User: The target is the DNA repair protein RadC from Pseudomonadota.

Target sequence: MSQPSFPSIESALLVRDAQGRYLPATTDQILEAARLAVDQKMVRGTAFTSPAVVKEYLTAKLAGFDVEVFAVLFLDSRHRLIEYVEMFQGSLNQASVYPREVVKAALQRHAAAVIVAHNHPSGSPEPSEADKALTTHLKKALALLDVRTLDHIIVAGQETVSFAERGLL

Starting binder: SRKPRSLVVDIDVGDDESVMNFFEKVISFVEEEKEDAEEEVEDDDEELKEFIREYSKFIFALKLLFKAWLKFYEEEERRRRQ

Computed backbone of the complex, before any changes:
């Protein structure tokens, strides 16, 4: 018996190194390359004023994670993208999402506003009470430094929920 | 009848043709692997069922990223024609 008929993804996908050798490519490596390609198409300074563009981007960027990931879009005063950062992962709540780190990151980037986001691997985009509490907490911390929280987007597969659209912000 | 397959992945993220080719080739390859597995899977083959689940998650993520890339690519093309 030479090989299993259906090898893992890592054994079926190969990359070539600088010396011409074929090495396994992990699914994370492939997805990261895809994410970089998307970022190369999106010009820095693109205005994130359209809810549809924000939702599409976040749906793609948060695709493929098996755990909850908390991400922040740092924006300038004209709402143009400064940087997208995945800041926390695991069970997200007020004990695991640290406002001081988000505030520090916002100040380091000279952000005037943020859009925050996270995924629900379970497939339900409905905000939990923990989601609402951490959003309120974070919004207050950022407001002390005149950084506005424009929205919180929850991504569950292709479905999204906007806190702003729900009147939860 | 099923022969082993592998795909060499190559991408230049700054080259539109390279990116298009990357998405199309990888998605097509993994869809074929998943379809072949679905034709062979039996109720008690937990290993093959796990393979199908993992491929499904990977394909879904790649398709969302390709959709986003295409949207920005089409926006760029539209601006150039103005």
């Amino acid at each position: 018996m030479s090989q299993p008929s259906f090898p893992s993804i890592e054994s079926a996908l190969l990359v070539r190194d600088a010396q011409g050798r074929y090495l396994p490519a992990t699914t994370d490596q492939i997805l990261e390359a895809a994410r970089l390609a998307v970022d190369q198409k999106m010009v820095r300074g693109t205005a994130f004023t359209s809810p549809a563009v924000v939702k599409e981007y976040l749906t793609a960027k948060l695709a493929g994670f098996d755990v909850e990931v908390f991400a922040v879009l740092f924006l300038d005063s004209r709402h143009r993208l400064i940087e997208y950062v995945e800041m926390f992962q695991g069970s997200l709540n007020q004990a695991s999402v640290y406002p001081r780190e988000v505030v520090k990151a916002a100040l380091q980037r000279h952000a005037a506003a943020v859009i925050v986001a996270h995924n629900h691997p379970s497939g339900s985009p409905e905000p939990s009470e923990a989601d609402k509490a951490l959003t309120t907490h974070l919004k207050k911390a950022l407001a002390l430094l005149d950084v506005r929280t424009l929205d919180h987007i929850i991504v569950a597969g292709q479905e999204t929920v906007s806190f702003a659209e729900r009147g939860l912000l | 009848s099923r022969k082993p397959r592998s795909l060499v992945v190559d991408i230049d993220v700054g080259d539109d043709e390279s990116v298009m080719n990357f998405f199309e080739k990888v998605i097509s390859f993994v869809e074929e692997e998943k379809e072949d597995a679905e034709e062979e899977v039996e109720d008690d083959d937990e290993e093959l069922k796990e393979f199908i689940r993992e491929y499904s998650k990977f394909i879904f993520a790649l398709k969302l990223l390709f959709k986003a890339w295409l949207k920005f690519y089409e926006e760029e093309e539209r601006r150039r024609r103005q």

Reply: All structures and outcomes here are predicted, not measured, and real binding may differ.

User: What does Lys67Arg do in the first round?

Reply: Predicted binding is unchanged. In the binder's second helix, lysine only grazes target Glu56, whereas arginine forms a salt bridge with it. Both offer a positive charge, and the starting design remains the incumbent.

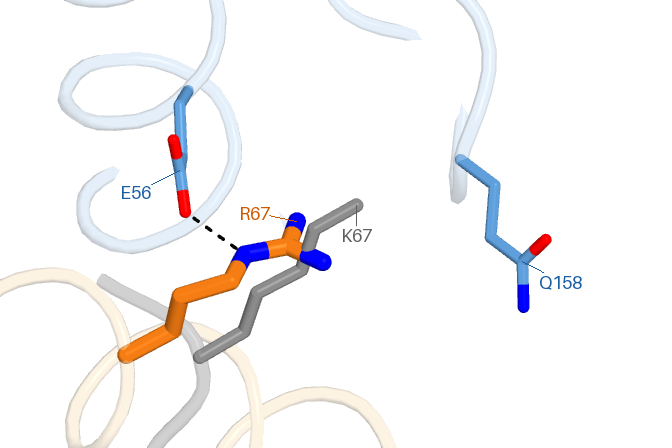
Lys67Arg beside target Glu56 and Gln158, with the old side chain gray, the new one orange and target residues blue. Here and below, any dashes link polar atoms that lie close in one sampled model; a bond that most other predictions lack is treated as absent in the text.

User: What about Phe51Tyr?

Reply: It comes out level and is not kept. Either ring on the second helix rests against target Phe6 and Pro7. The added hydroxyl hydrogen-bonds to the Pro7 backbone, perhaps only repaying the cost of leaving water.

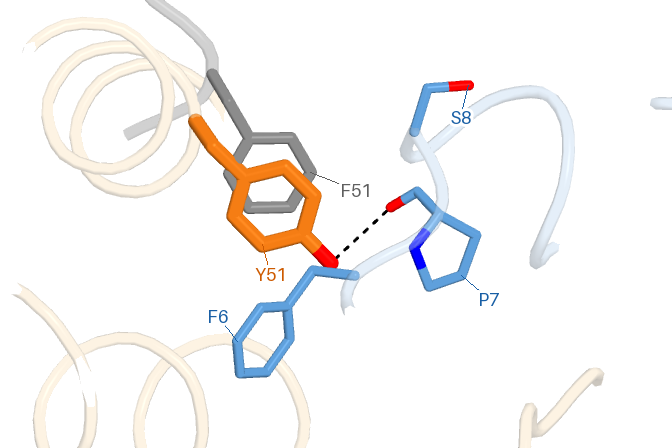
Phe51Tyr with target Phe6, Pro7 and Ser8.

User: And Arg2Tyr + Trp69Gln + Lys71Asn?

Reply: The modelled interface deteriorates, so the incumbent stays. Binder loop position 2 loses its hold on target Ser5 and Phe6. In the second helix, tryptophan spans target Ala37, Val38 and Lys41, while glutamine reaches only Val38, and Asn71 scarcely meets target Glu56. Lost nonpolar coverage is a plausible cause, but no substitution can be blamed individually.

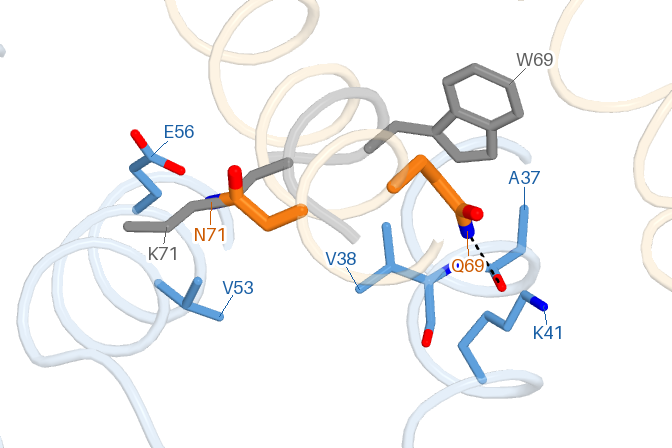
Trp69Gln + Lys71Asn with target Ala37, Val38, Lys41, Val53 and Glu56.

User: How does Lys71Phe fare?

Reply: Expected affinity is about the same, and the substitution is dropped. The side chain trades contact with target Glu56 for nonpolar Val53, while binder Lys67 settles against Glu56.

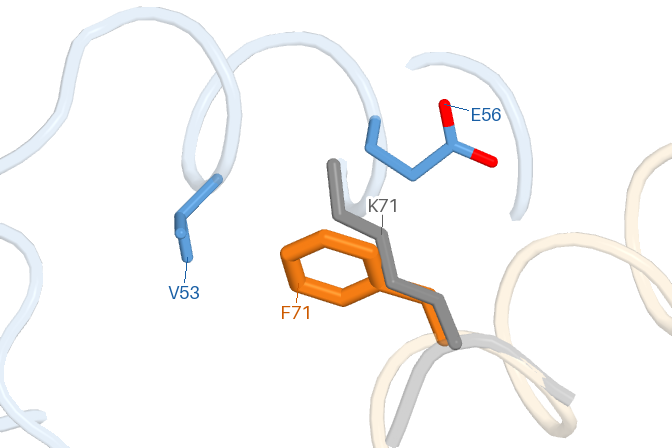
Lys71Phe near target Val53 and Glu56.

User: What happens with Glu40Leu?

Reply: The prediction is essentially unmoved, so glutamate stays. Both residues lie against target Phe6 from the first helix, and a more hydrophobic neighbor for that ring brings no evident advantage.

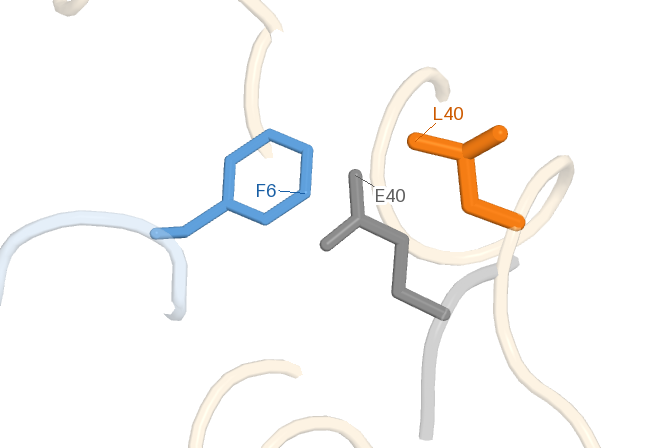
Glu40Leu beside target Phe6.

User: And Arg2His + Tyr55Arg + Leu62Met?

Reply: Predicted binding is unchanged, as is the incumbent. On the second helix, Met62 extends leucine's contact with target Leu31 to Ile30 and Ala34. However, Arg55 gives up target Ile9, and His2 lets go of target Ser5 and Phe6. Gains and losses may cancel.

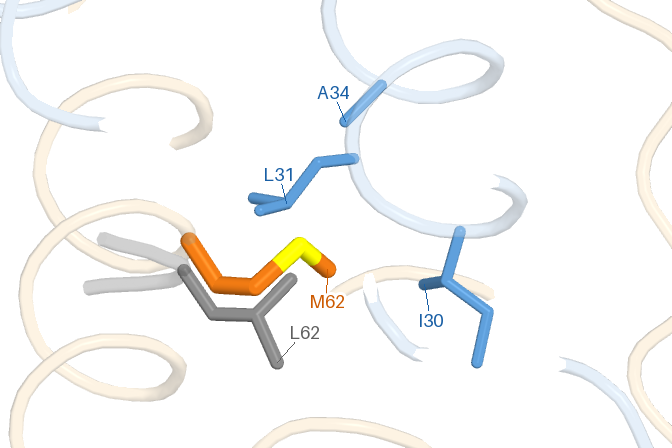
Leu62Met among target Ile30, Leu31 and Ala34.

User: What about Pro4Leu + Val13Tyr + Lys71Phe?

Reply: This combination is expected to enhance affinity and becomes the incumbent. Binder loop residue Leu4 reaches target Ile9 and Glu10, where proline has no lasting contact. In another loop, Tyr13 retains valine's contacts with target Leu36, Ala37 and Gln40, and adds both packing and a backbone hydrogen bond with Ala33. Binder Phe71 covers target Ala52, Val53 and Glu56. Since Lys71Phe alone is neutral, the gain probably needs at least one loop substitution.

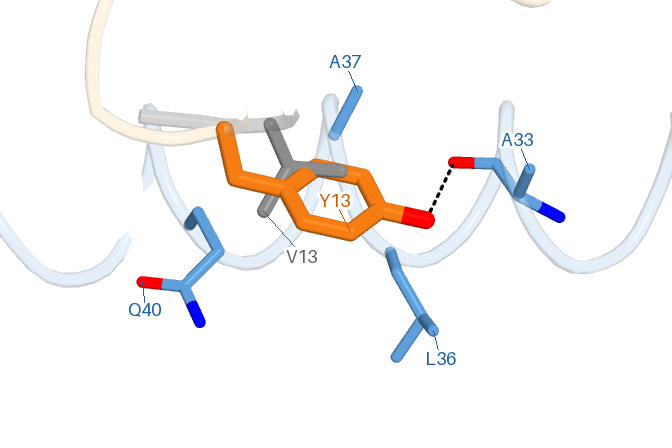
Val13Tyr with target Ala33, Leu36, Ala37 and Gln40.

User: What does Phe60Ile do to this incumbent?

Reply: The two tie in the prediction, and phenylalanine stays. Its ring on the second helix meets target Gly157 and Gln158, while isoleucine merely brushes Gln158. Binder Lys57 loses its salt bridge to target Asp66, possibly offset by binder Ala61 and Leu64 closing on target Ala63.

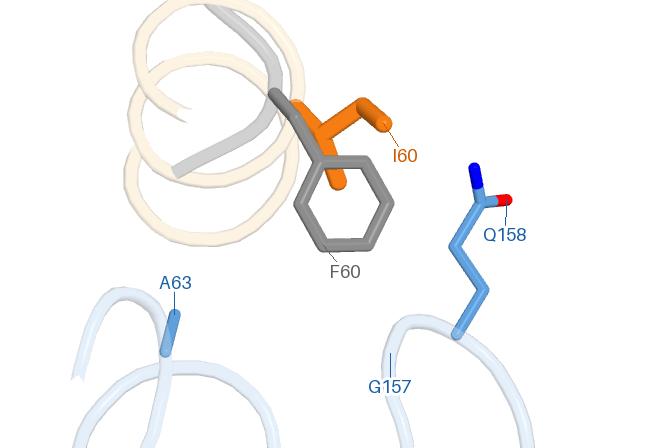
Phe60Ile near target Ala63, Gly157 and Gln158.

User: How about Lys67Tyr?

Reply: It comes out behind in the prediction and is discarded. In the incumbent, Lys67 lies along target Glu56 and forms a salt bridge with it. Uncharged tyrosine hardly reaches that residue, and binder Phe71 loses touch with it too.

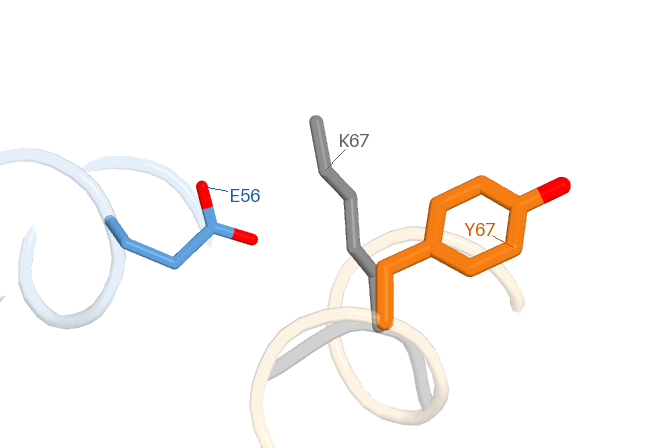
Lys67Tyr beside target Glu56.

User: And Lys67Phe?

Reply: Predicted binding is sharply reduced, so lysine stays. The ring contacts target Glu56 but cannot pair with its charge, and binder Phe22 separates from target Ile30. With arginine tolerated earlier and both aromatics behind, positive charge appears to matter here. Phenylalanine may suit an acidic neighbor least because it lacks even a hydroxyl.

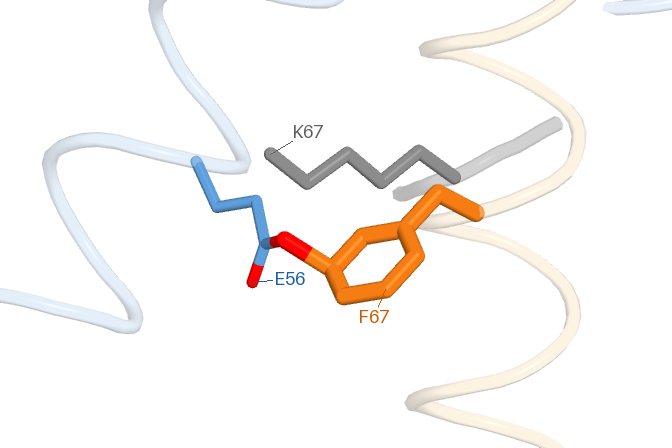
Lys67Phe beside target Glu56.

User: What comes of Leu65Ile?

Reply: The modelled interface improves greatly, making this the incumbent. This second-helix position keeps target Ala34, Arg35 and Ala60 and exchanges Val38 for Ala63. Binder Ala61 and Leu64 also gain target Ala63, and Leu64 adds target Gly157. Branching nearer the backbone may seat the helix more snugly, although some contacts are lost elsewhere and these shifts do not fully explain so large a gain.

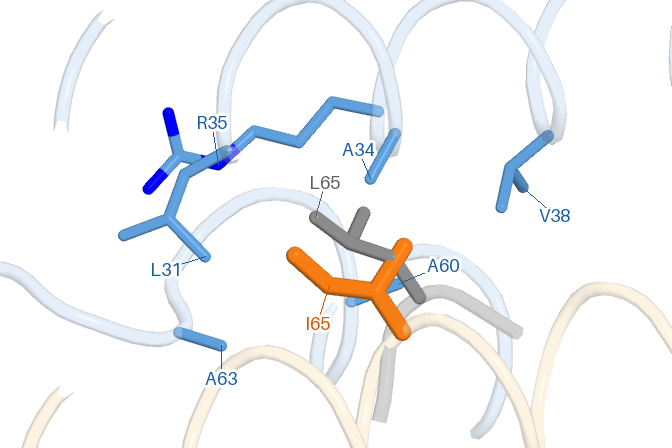
Leu65Ile among target Leu31, Ala34, Arg35, Val38, Ala60 and Ala63.

User: What about Ser6Gly?

Reply: It makes no appreciable difference to predicted binding and is not adopted. This loop serine only skims target Ser11 and Ala12, and glycine skims Ala12, so there seems little to lose.

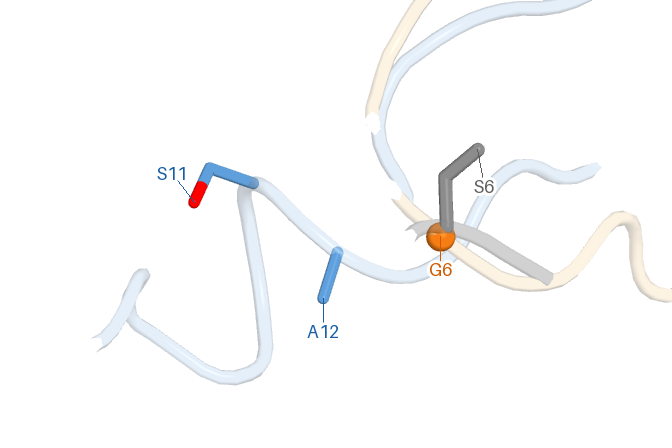
Ser6Gly near target Ser11 and Ala12.

User: And Phe23Asn?

Reply: This is predicted to diminish binding, and the incumbent stands. Phenylalanine on the first helix covers target Ala34, whereas asparagine finds no stable partner. Despite some new contacts nearby, a small polar side chain seems a poor match for this nonpolar patch.

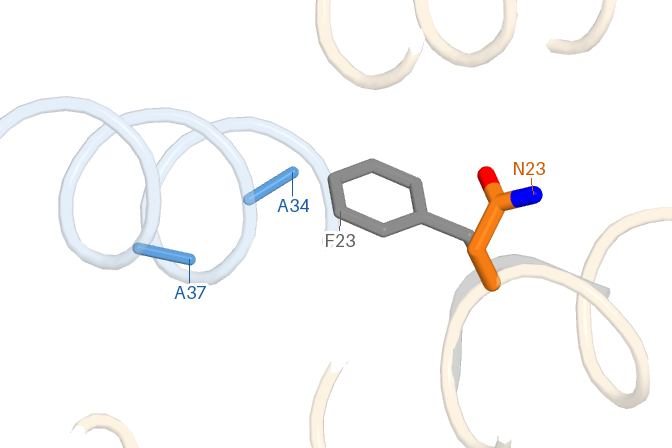
Phe23Asn with target Ala34 and Ala37.

User: How does a round with Asp10Pro + Phe71Met + Phe72Tyr go?

Reply: The set is expected to reduce affinity and is not kept. Binder Met71 retains target Glu56 but loses Ala52 and Val53. Its neighbor Tyr72 keeps most of the ring's contacts and adds hydrogen bonds to the backbone of target Val53 and Tyr57. Loop position 10 has no lasting contact either way, yet adjacent binder Val9 loses target Leu13, Ile30 and its backbone pairing with Leu14. Proline may distort the strand, though its effect is not isolated.

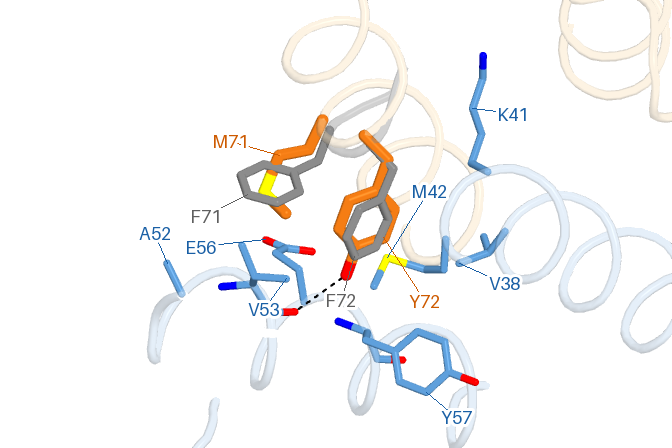
Phe71Met + Phe72Tyr with target Val38, Lys41, Met42, Ala52, Val53, Glu56 and Tyr57.

User: What does Leu64His do?

Reply: It falls far behind in the prediction, so leucine stays. From the second helix, leucine spans target Thr59, Ala63, Gly157 and Gln158, while histidine keeps only Thr59. Binder Ile65 and Phe71 also shed contacts, suggesting that the flat, polar ring unsettles the surrounding fit.

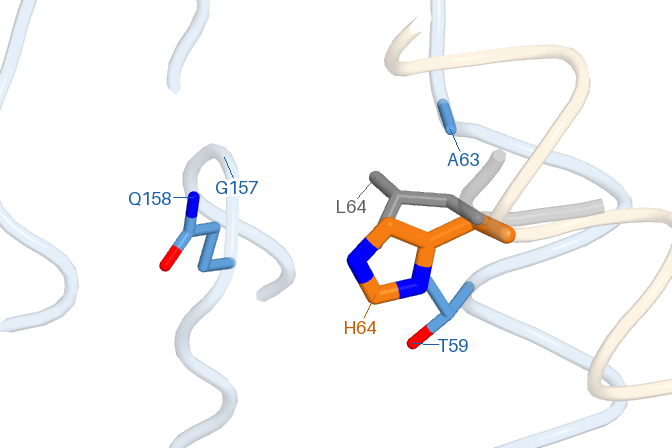
Leu64His with target Thr59, Ala63, Gly157 and Gln158.

User: Which design is best overall?

Reply: The one carrying Pro4Leu + Val13Tyr + Leu65Ile + Lys71Phe, whose confidently modelled interface comes out far ahead of the start.

Its sequence: SRKLRSLVVDIDYGDDESVMNFFEKVISFVEEEKEDAEEEVEDDDEELKEFIREYSKFIFALKLIFKAWLFFYEEEERRRRQ

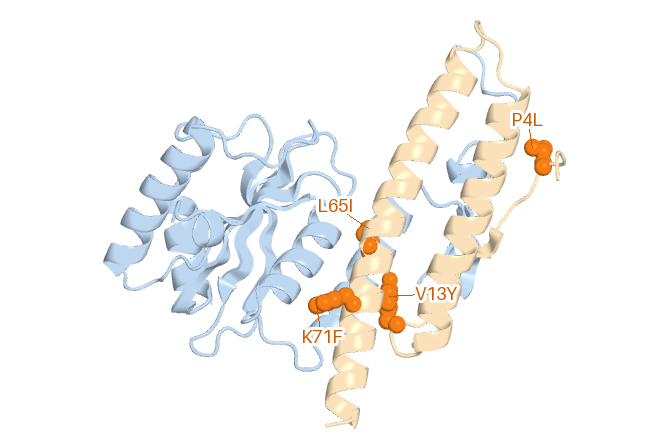
The final complex, with the target pale blue, the binder pale orange and the substituted side chains as orange spheres.

User: What does this target want from a binder?

Reply: The predictions favor a broad nonpolar face on the second helix, with aliphatic Leu64 and Ile65 near target Ala63, flanked by aromatic Phe58, Trp69, Phe71 and Phe72. Binder Phe22 and Phe23 cover target Ala34 from the first helix. The favored design also pairs the backbone of its Leu7 and Val9 with target Ala12 and Leu14, and extends its loop contacts through Leu4 and Tyr13, which are only tested together. Binder position 67 appears to need a positive charge facing target Glu56.

The predictions argue against aromatics at binder position 67, polar replacements at 23 and 64 and, less certainly, shrinking Trp69 or placing proline just after the strand. An extra hydrogen bond alone does not assure better predicted binding.